# Changing an antibody against the carrier domain of gramicidin S synthase 1

A small helical protein poses an awkward chemical problem for an antibody. Its helices spend most of their backbone hydrogen bonds internally, so a binder has to work largely with a mixture of charged, polar and hydrophobic side chains, burying their carbon without leaving polar groups short of partners. The target here is such a protein, the carrier domain of gramicidin S synthase 1 from Brevibacillus brevis, and the binder is an antibody Fv.

Target sequence: APRNEIEETLVTIWQDVLGIEKIGIKDNFYALGGDSIKAIQVAARLHSYQLKLETKDLLKYPTIDQLVHYIKDSK

Starting design: VH: QVQLQQSGPELVRPGVSVKISCKGSGHTFTSYLLHWVRQSHVKSLEWIGVIGPYLGNTNYNQRFKGKATMTVDKSSSTAYLELARLTSEDSAIYYCSRPKSVTSLEMDYWGQGTTLTVSS VL: DIMLTQSPLSLPVSLGDQASISCRSSQGLDSLLGFSELEWYLQKPGQSPKLLIYKISNRASGVPDRFSGSGSGTDFILKISRVEAEDLGVYYCFQIVGDHRTFGGGTKLEIK

A model of the two together, with the target as the first chain:
Amino acid sequence: APRNEIEETLVTIWQDVLGIEKIGIKDNFYALGGDSIKAIQVAARLHSYQLKLETKDLLKYPTIDQLVHYIKDSK
Amino acid sequence: QVQLQQSGPELVRPGVSVKISCKGSGHTFTSYLLHWVRQSHVKSLEWIGVIGPYLGNTNYNQRFKGKATMTVDKSSSTAYLELARLTSEDSAIYYCSRPKSVTSLEMDYWGQGTTLTVSS
Amino acid sequence: DIMLTQSPLSLPVSLGDQASISCRSSQGLDSLLGFSELEWYLQKPGQSPKLLIYKISNRASGVPDRFSGSGSGTDFILKISRVEAEDLGVYYCFQIVGDHRTFGGGTKLEIK
């Protein structure tokens, strides 16, 4: 379950892009059926929330927990 | 009940700056995207920009870069729009707006508007 | 910049008529590699704008079902099945394409 608003936003985006109702913050994006096209869609949706992420970052940080840390540490 | 209370009308001379406020009530204001929109007689609605939750990242309409500056004060749940080097073209009603939820993007709740008149 | 063109600019109607308002984007909204969205807003005289439709066809909370949105690509339509007096005002489409957000020029729905 998400523990903050960034996590909540990421969960919502992953649900929409992956078509999966249950998303845990430690689930691996690519294990859930993510691919490079879906990673682009995730990055584009995050831009609409004024959160910056490149698709290569999702390869490096494939869980929501890891992405939240990355987003909070970078600006 | 969600309310966005904006500061009152402004009558200013050309060349000065003005700062318009938008105070949120209820829940933590800074958890939501916040949009600014203006409406003039010449150009109907124009989107000025959006300031994001948590980190305060901004995205401005190109037409307003260098004109508008958006900020948020978390402690007072107040957003600000500063407009610089005002001209008569900046005379308009300025609105703030936020989505219904932290995961929404839409301009669902709107402030009452702040009328800015720039006259010589 | 991406342009949104609304037609007609003015739409006179009788109460009870069906009304259709068109919004055309200069760039398609069906990009697989980007994010895009189309919304509709109503501004009644003397009021702040009000969200009617988001994600092309979803009605916002409290919006009557006589309002419907449709479209794809570059062409989008807002329909009002039976116009009521409370529906009069100016309708704006609004799009998100990547980092760009843009209002259409507006369509005034008024009594003929």

All structures and outcomes here are computed, and none has been checked by experiment. Numbering runs sequentially along each chain rather than following an antibody scheme.

In the starting model, the heavy chain reaches target Glu5, Ile6, Glu8 and Thr12 on one side and target Tyr49 and Gln50 on the other. The light chain lies along the helix from target Gln41 to Ser48. Each mutant is made from, and compared with, the running best, initially the starting design.

## Light Ile96 to Leu

Changing light Ile96 to Leu makes no real difference in the prediction, so Ile stays. Both isomers only graze target Ser48 from CDR-L3. Elsewhere, heavy Leu33 gains contact with target Gln50 while light Phe35 loses target Ala44, which may amount to an even trade.

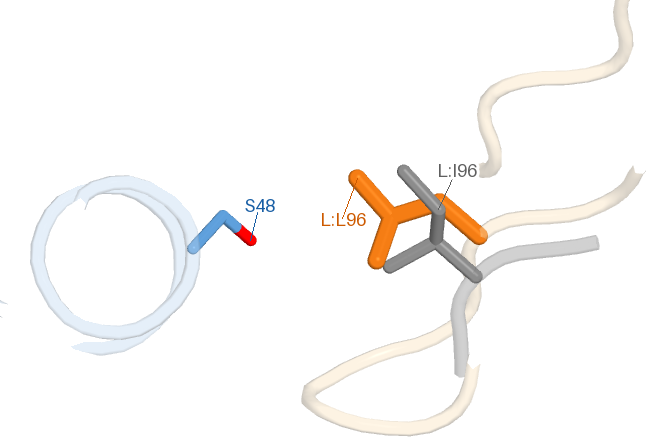
Light Ile96 to Leu beside target Ser48, with the old side chain gray, the new one orange and target residues blue, as in all the close-ups. In every panel, a dashed line is a polar contact in that particular model; some don't hold up in repeat predictions, and the text doesn't count them.

## Heavy Leu33 to Tyr

Heavy Leu33 to Tyr is predicted to impair binding and is dropped. The CDR-H1 leucine rests against target Tyr49, whereas the mutant has no reliably placed complex. A long, rigid phenol may simply not fit the space that leucine occupies.

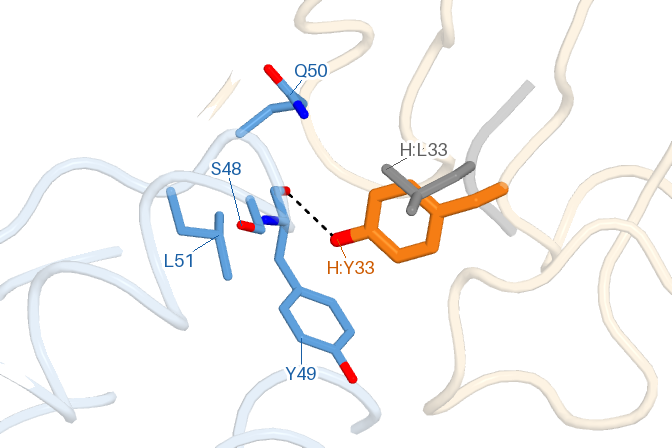
Heavy Leu33 to Tyr, with target Ser48, Tyr49, Gln50 and Leu51.

## Heavy Thr103 to His

With heavy Thr103 changed to His, the mutant comes out behind in the prediction. This CDR-H3 threonine fits against target Glu8 and Thr12 while its backbone hydrogen-bonds to target Tyr49. The mutant's docking is uncertain, but an imidazole could plausibly crowd the helix and displace that backbone. Thr stays.

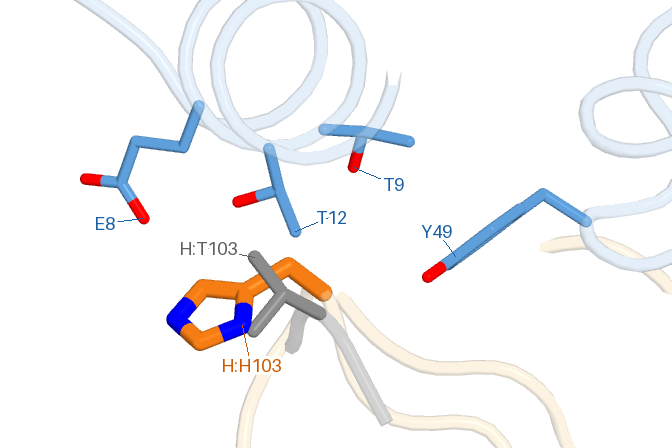
Heavy Thr103 to His, with target Glu8, Thr9, Thr12 and Tyr49.

## Light Asp99 to Glu

Light Asp99 to Glu leaves predicted binding about level and is not kept. The extra methylene lets this CDR-L3 acid lie against target His47, which Asp only brushes. Light Phe35 loses its contact with target Ala44, however, perhaps cancelling the gain.

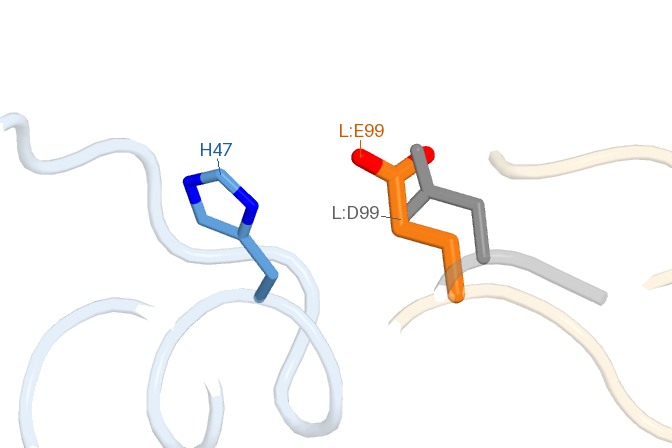
Light Asp99 to Glu beside target His47.

## Heavy Ser31 to Thr, heavy Leu105 to Phe and light Arg101 to His

Together, heavy Ser31 to Thr, heavy Leu105 to Phe and light Arg101 to His are predicted to destabilize the complex severely. In the running best, heavy Ser31 hydrogen-bonds to target Glu5, heavy Leu105 covers target Ser48 and Tyr49, and light Arg101 hydrogen-bonds to the target Ser48 backbone. The mutant adds bulk at the first two sites and shortens the donor at the third. It yields no trustworthy arrangement, and all three changes are discarded without any one taking the blame.

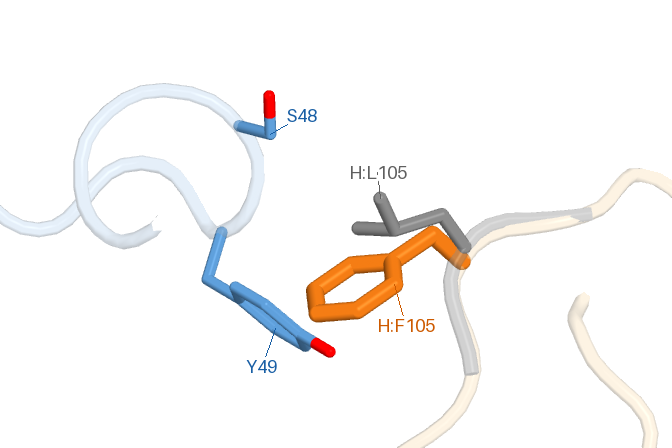
Heavy Leu105 to Phe, overlaid on the earlier design's pose, with target Ser48 and Tyr49.

## Heavy Pro53 to Glu, Tyr54 to Met and Leu55 to Arg

The mutant combining heavy Pro53 to Glu, Tyr54 to Met and Leu55 to Arg falls far behind in the prediction and is set aside. Of these CDR-H2 residues, heavy Tyr54 does most, lying on target Glu5 and Ile6 and hydrogen-bonding to the Glu5 backbone. Heavy Pro53 just reaches target Tyr49, and heavy Leu55 skims target Leu51, Ile71 and Lys75. No clear binding mode remains, and the lost ring, lost proline rigidity and new charges could all contribute.

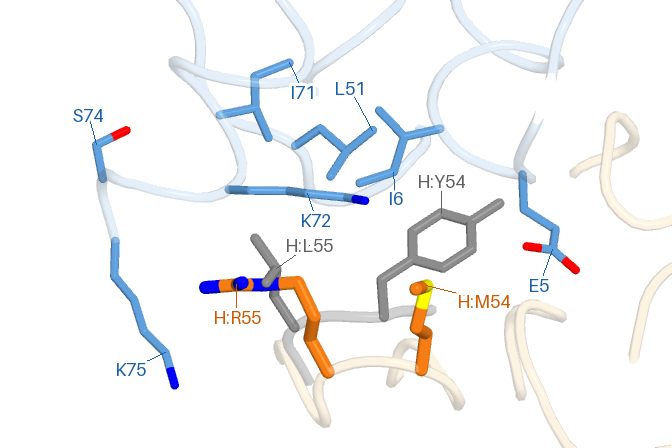
Heavy Tyr54 to Met and Leu55 to Arg, overlaid on the earlier design's pose, with target residues including Glu5, Ile6, Leu51, Ile71 and Lys75.

## Heavy Tyr54 to Gln

On its own, heavy Tyr54 to Gln is predicted to impair binding greatly, so Tyr stays. The complex can no longer be placed with confidence. Glutamine can hydrogen-bond but offers no broad, flat face to target Glu5 and Ile6. Since the Met-containing mutant also lacks that face, the ring probably matters.

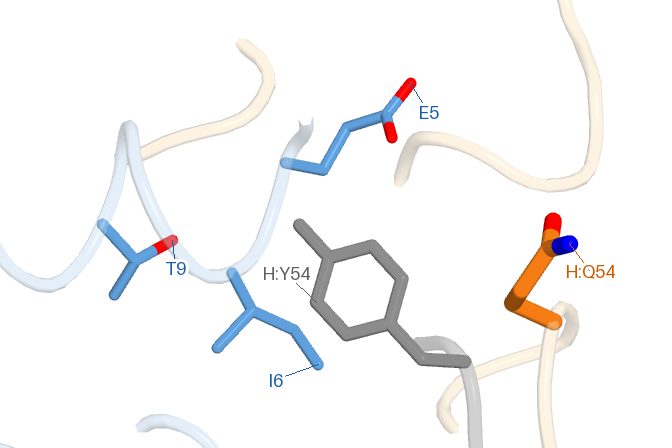
Heavy Tyr54 to Gln, overlaid on the earlier design's pose, with target Glu5, Ile6 and Thr9.

## Heavy Thr58 to Lys

Heavy Thr58 to Lys is predicted to improve binding, and this mutant becomes the running best. Either residue makes only glancing contact with target Gln50, and the lysine forms no modelled salt bridge to the target. Nearby, heavy Leu55 now settles against target Leu51. The benefit may come from a shift in CDR-H2, though the contacts do not show how.

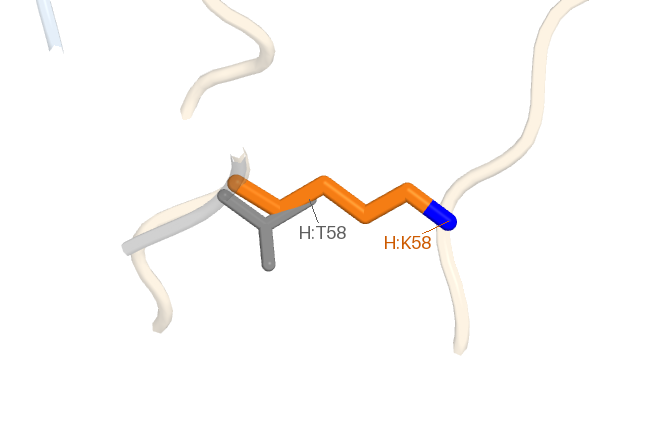
Heavy Thr58 to Lys, with no target residue close enough to be drawn.

## Light Ile96 to Leu

Made alongside heavy Lys58, light Ile96 to Leu comes out far behind in the prediction and is dropped. Ile still only grazes target Ser48, yet the mutant has no dependable docking. The contacts do not explain why a previously neutral swap is now so costly, a caution against carrying results between backgrounds.

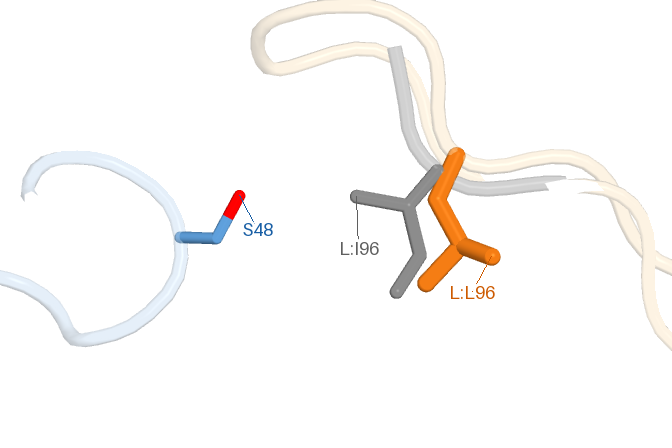
Light Ile96 to Leu, overlaid on the earlier design's pose, with target Ser48.

## Light Leu32 to Ile

The prediction is essentially unchanged by light Leu32 to Ile, which is not adopted. In the running best this CDR-L1 leucine has no persistent hold on the target, whereas Ile meets target Ile37 and makes a backbone hydrogen bond to target Gln41. Heavy Leu55 also gains target Lys75, but heavy Val102 loses target Glu5. The new contacts bring no clear net benefit.

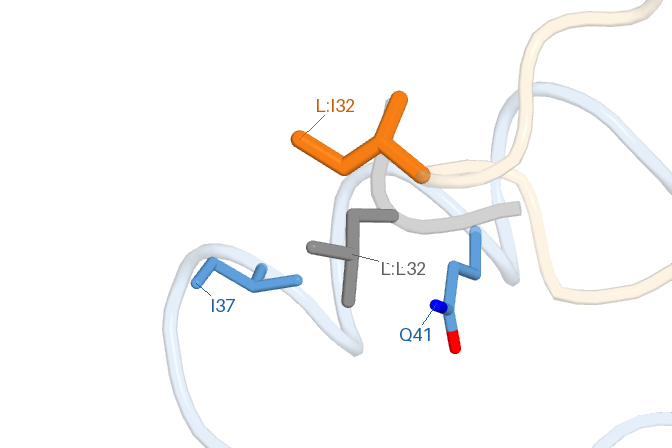
Light Leu32 to Ile, with target Ile37 and Gln41.

## Heavy Gly52 to Leu

Heavy Gly52 to Leu is predicted to stabilize the complex substantially, giving a new running best. Glycine, with no side chain, barely reaches target Tyr49 and Gln50. Leucine extends from CDR-H2 to target Leu51, taking over that contact from heavy Leu55. Heavy Leu33 also gains target Gln50, and heavy Tyr54 gains target Pro2. The likely explanation is that leucine fills a gap with hydrophobic surface and seats its neighbours more closely.

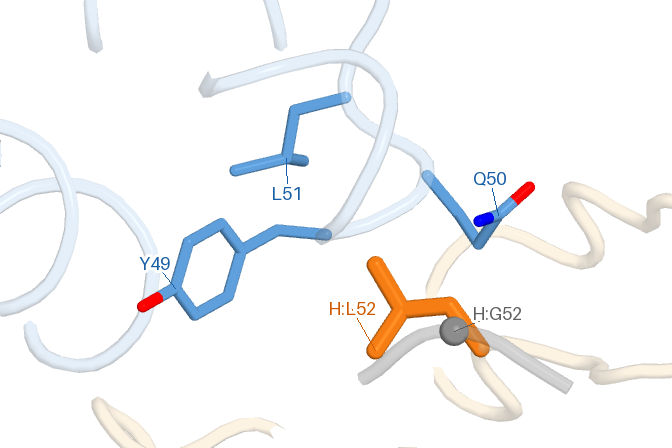
Heavy Gly52 to Leu, with target Tyr49, Gln50 and Leu51.

## Light Leu32 to Ile

With heavy Leu52 in place, light Leu32 to Ile comes out about even in the prediction, and Leu stays. A faint contact with target Gln41 becomes a backbone hydrogen bond. Such an edge bond may do little more than replace one to water.

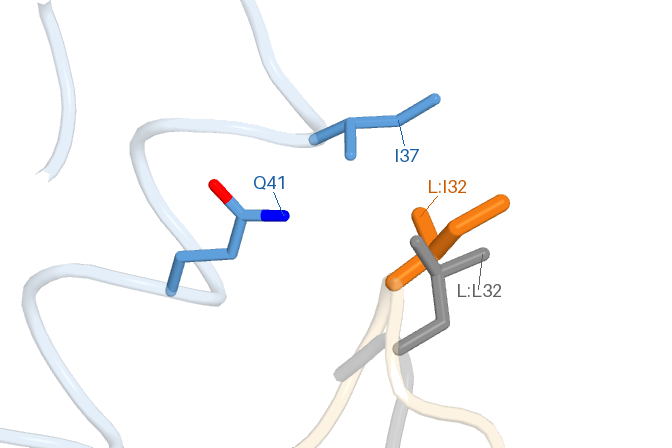
Light Leu32 to Ile, with target Ile37 and Gln41.

## Heavy Leu33 to Val

Shortening heavy Leu33 to Val is predicted to impair binding sharply and is rejected. Leucine lies against target Tyr49 and Gln50, while valine hardly reaches Gln50. Heavy Leu52 loses target Leu51, heavy Asn57 loses its packing against target Gln50, and light Phe35 loses target Ser48. A new backbone hydrogen bond from heavy Leu55 to target Lys75 does not compensate. With both Tyr and Val behind, this site seems to need leucine's size and shape.

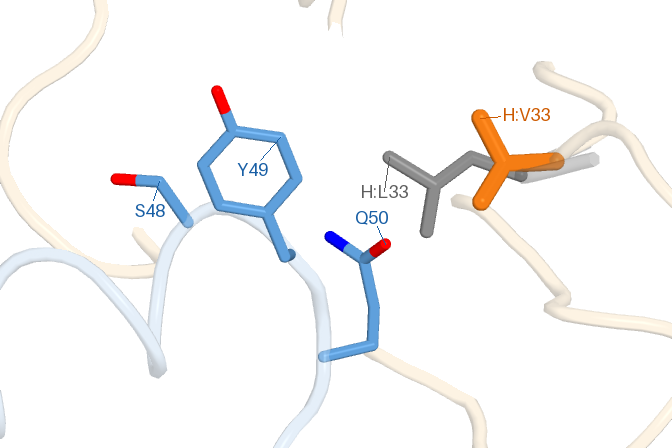
Heavy Leu33 to Val, with target Ser48, Tyr49 and Gln50.

## Heavy Asn59 to Leu

Heavy Asn59 to Leu puts the mutant far behind in the prediction, so Asn stays. The asparagine only brushes target Gln50, yet without it the docking becomes unreliable. Its amide might support CDR-H2 or suit the polar surroundings, but so light a contact does not explain the loss.

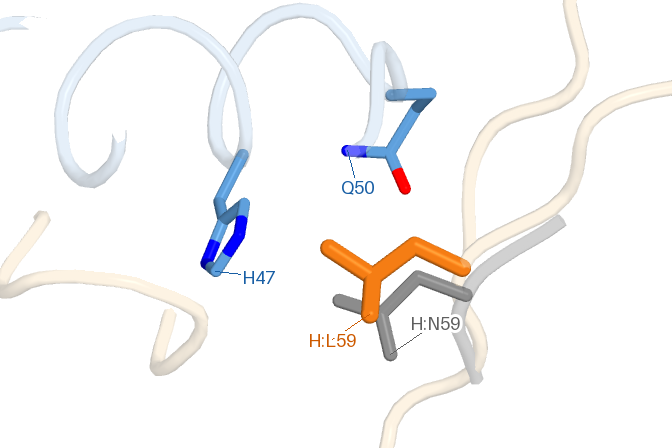
Heavy Asn59 to Leu, overlaid on the earlier design's pose, with target His47 and Gln50.

## Light Leu32 to Ile, Gly34 to Val and Gly98 to Asn

The combination of light Leu32 to Ile, Gly34 to Val and Gly98 to Asn is predicted to improve binding and becomes the running best. Light Ile32 meets target Ile37 and hydrogen-bonds through its backbone to target Gln41. Light Val34 makes no lasting contact where glycine grazed target Ala44. Light Asn98 gives up glycine's backbone hydrogen bond to target Ser48 and only skims target Ala44, His47 and Ser48.

Since Ile alone is neutral, the gain seems to need at least one glycine replacement. These may stiffen CDR-L1 or CDR-L3, but their contributions cannot be separated.

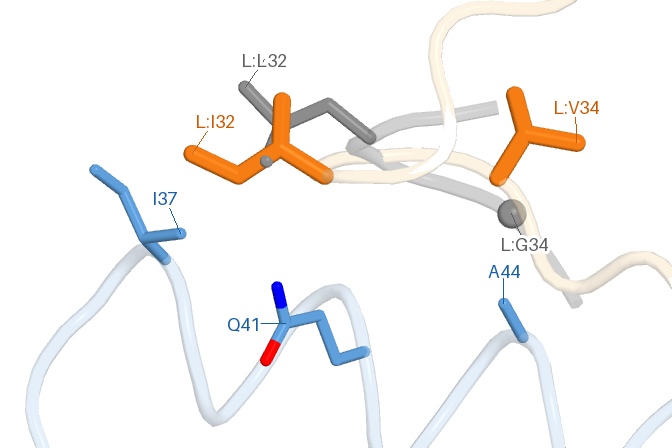
Light Leu32 to Ile and Gly34 to Val, with target Ile37, Gln41 and Ala44.

## Light Ile96 to Trp

Light Ile96 to Trp is predicted to destabilize the complex markedly and is not kept. The indole presses against target Ser48, which Ile only grazes, and light Asn98 gains a backbone hydrogen bond to that serine. These added contacts do not explain the outcome. Given the mixed results with Leu, the shape of this side chain may matter mainly within the antibody.

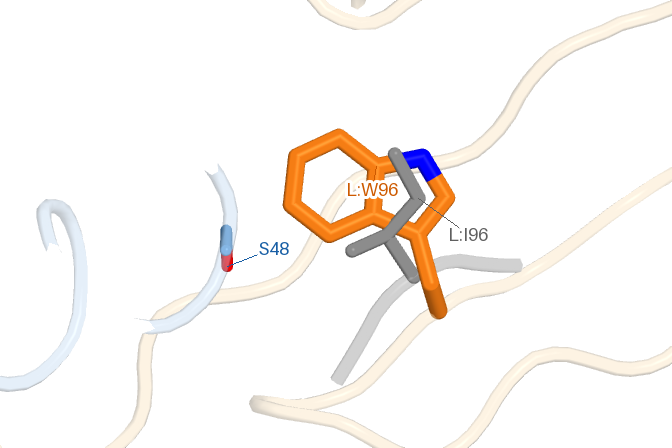
Light Ile96 to Trp beside target Ser48.

## Light Arg101 to Tyr

Changing light Arg101 to Tyr leaves the mutant well behind in the prediction, by a large margin, and Arg stays. Arginine donates a hydrogen bond to the target Ser48 backbone near the helix end, where exposed carbonyls suit a positive group. The mutant has no well-defined complex. Tyrosine, like the earlier histidine, probably cannot reproduce that reach and charge.

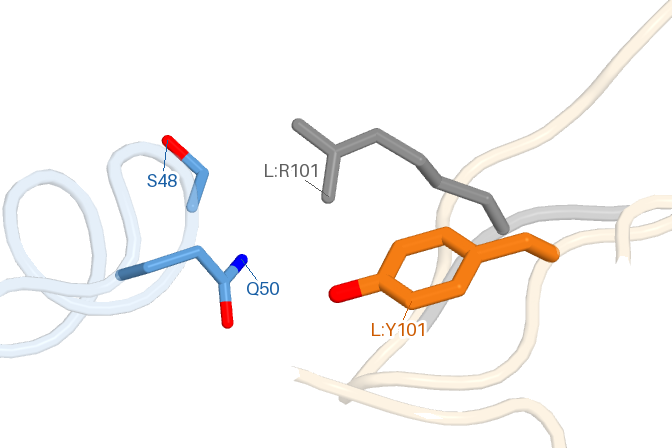
Light Arg101 to Tyr, overlaid on the earlier design's pose, with target Ser48 and Gln50.

## Heavy Leu52 to Lys, heavy Asn59 to Ser and light Ile32 to Asn

Heavy Leu52 to Lys, heavy Asn59 to Ser and light Ile32 to Asn are together predicted to impair binding heavily, and none is kept. Locally little seems lost: heavy Lys52 still meets target Leu51, heavy Ser59 gains a hydrogen bond to target Gln50, and light Asn32 touches target Ile37 and hydrogen-bonds to target Gln41. However, heavy Ser31 and Tyr54 both lose their hold on target Glu5. That loss, or a charge beside target Leu51, could be costly, though no single change is isolated.

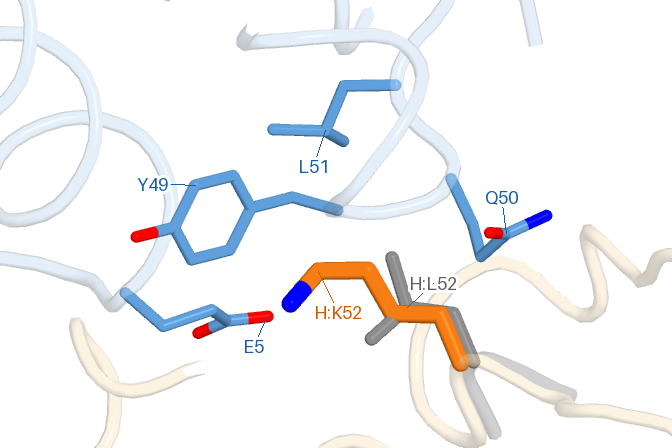
Heavy Leu52 to Lys, with target Glu5, Tyr49, Gln50 and Leu51.

## What this target wants from a binder

The best design overall carries heavy Gly52 to Leu and Thr58 to Lys, with light Leu32 to Ile, Gly34 to Val and Gly98 to Asn. It comes out far ahead of the start in the prediction, with a confidently modelled interface.

Final design: VH: QVQLQQSGPELVRPGVSVKISCKGSGHTFTSYLLHWVRQSHVKSLEWIGVILPYLGNKNYNQRFKGKATMTVDKSSSTAYLELARLTSEDSAIYYCSRPKSVTSLEMDYWGQGTTLTVSS VL: DIMLTQSPLSLPVSLGDQASISCRSSQGLDSILVFSELEWYLQKPGQSPKLLIYKISNRASGVPDRFSGSGSGTDFILKISRVEAEDLGVYYCFQIVNDHRTFGGGTKLEIK

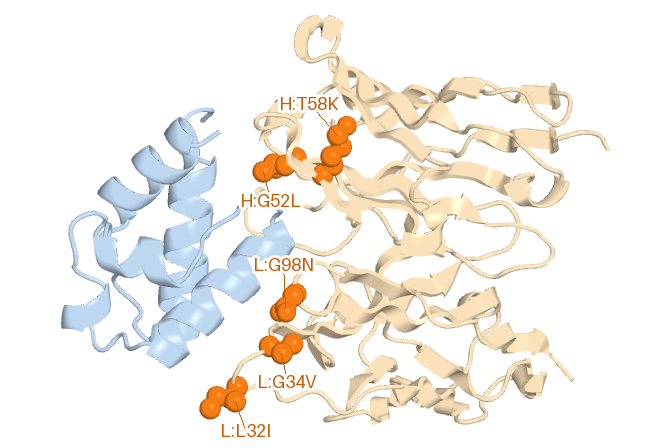
The whole final complex, with the target pale blue, the binder pale orange and side chains that differ from the start as orange spheres.

The predictions favor closely fitted aliphatic side chains around target Ser48 to Leu51. Leucine at heavy 52 meets target Leu51 and gives the largest single-change gain, while leucine at heavy 33 covers target Tyr49 and Gln50. Heavy Val50, Asn57 and Leu105 complete this patch, though none is tested alone, and a long, positive donor at light 101 suits the target Ser48 backbone.

On the helix bearing target Glu5, the predictions favor an aromatic ring at heavy 54 and a compact residue such as Thr at heavy 103, with heavy Ser31 supplying a hydrogen bond to Glu5. Light Ile32, Leu33 and Phe35 provide hydrophobic cover from target Ile37 to Ser48, and light Asp99 meets target His47. Heavy Lys58 and the grouped light-chain changes are also favored, for less evident reasons.

The predictions argue against enlarging or trimming heavy Leu33, removing the ring at heavy 54, or putting rings at heavy 103, light 96 or light 101. Lightly touching residues such as heavy Asn59 and light Ile96 should not be assumed free to vary, and an added contact is a poor bargain if it loosens the modelled hold on target Glu5 or on Tyr49 to Leu51.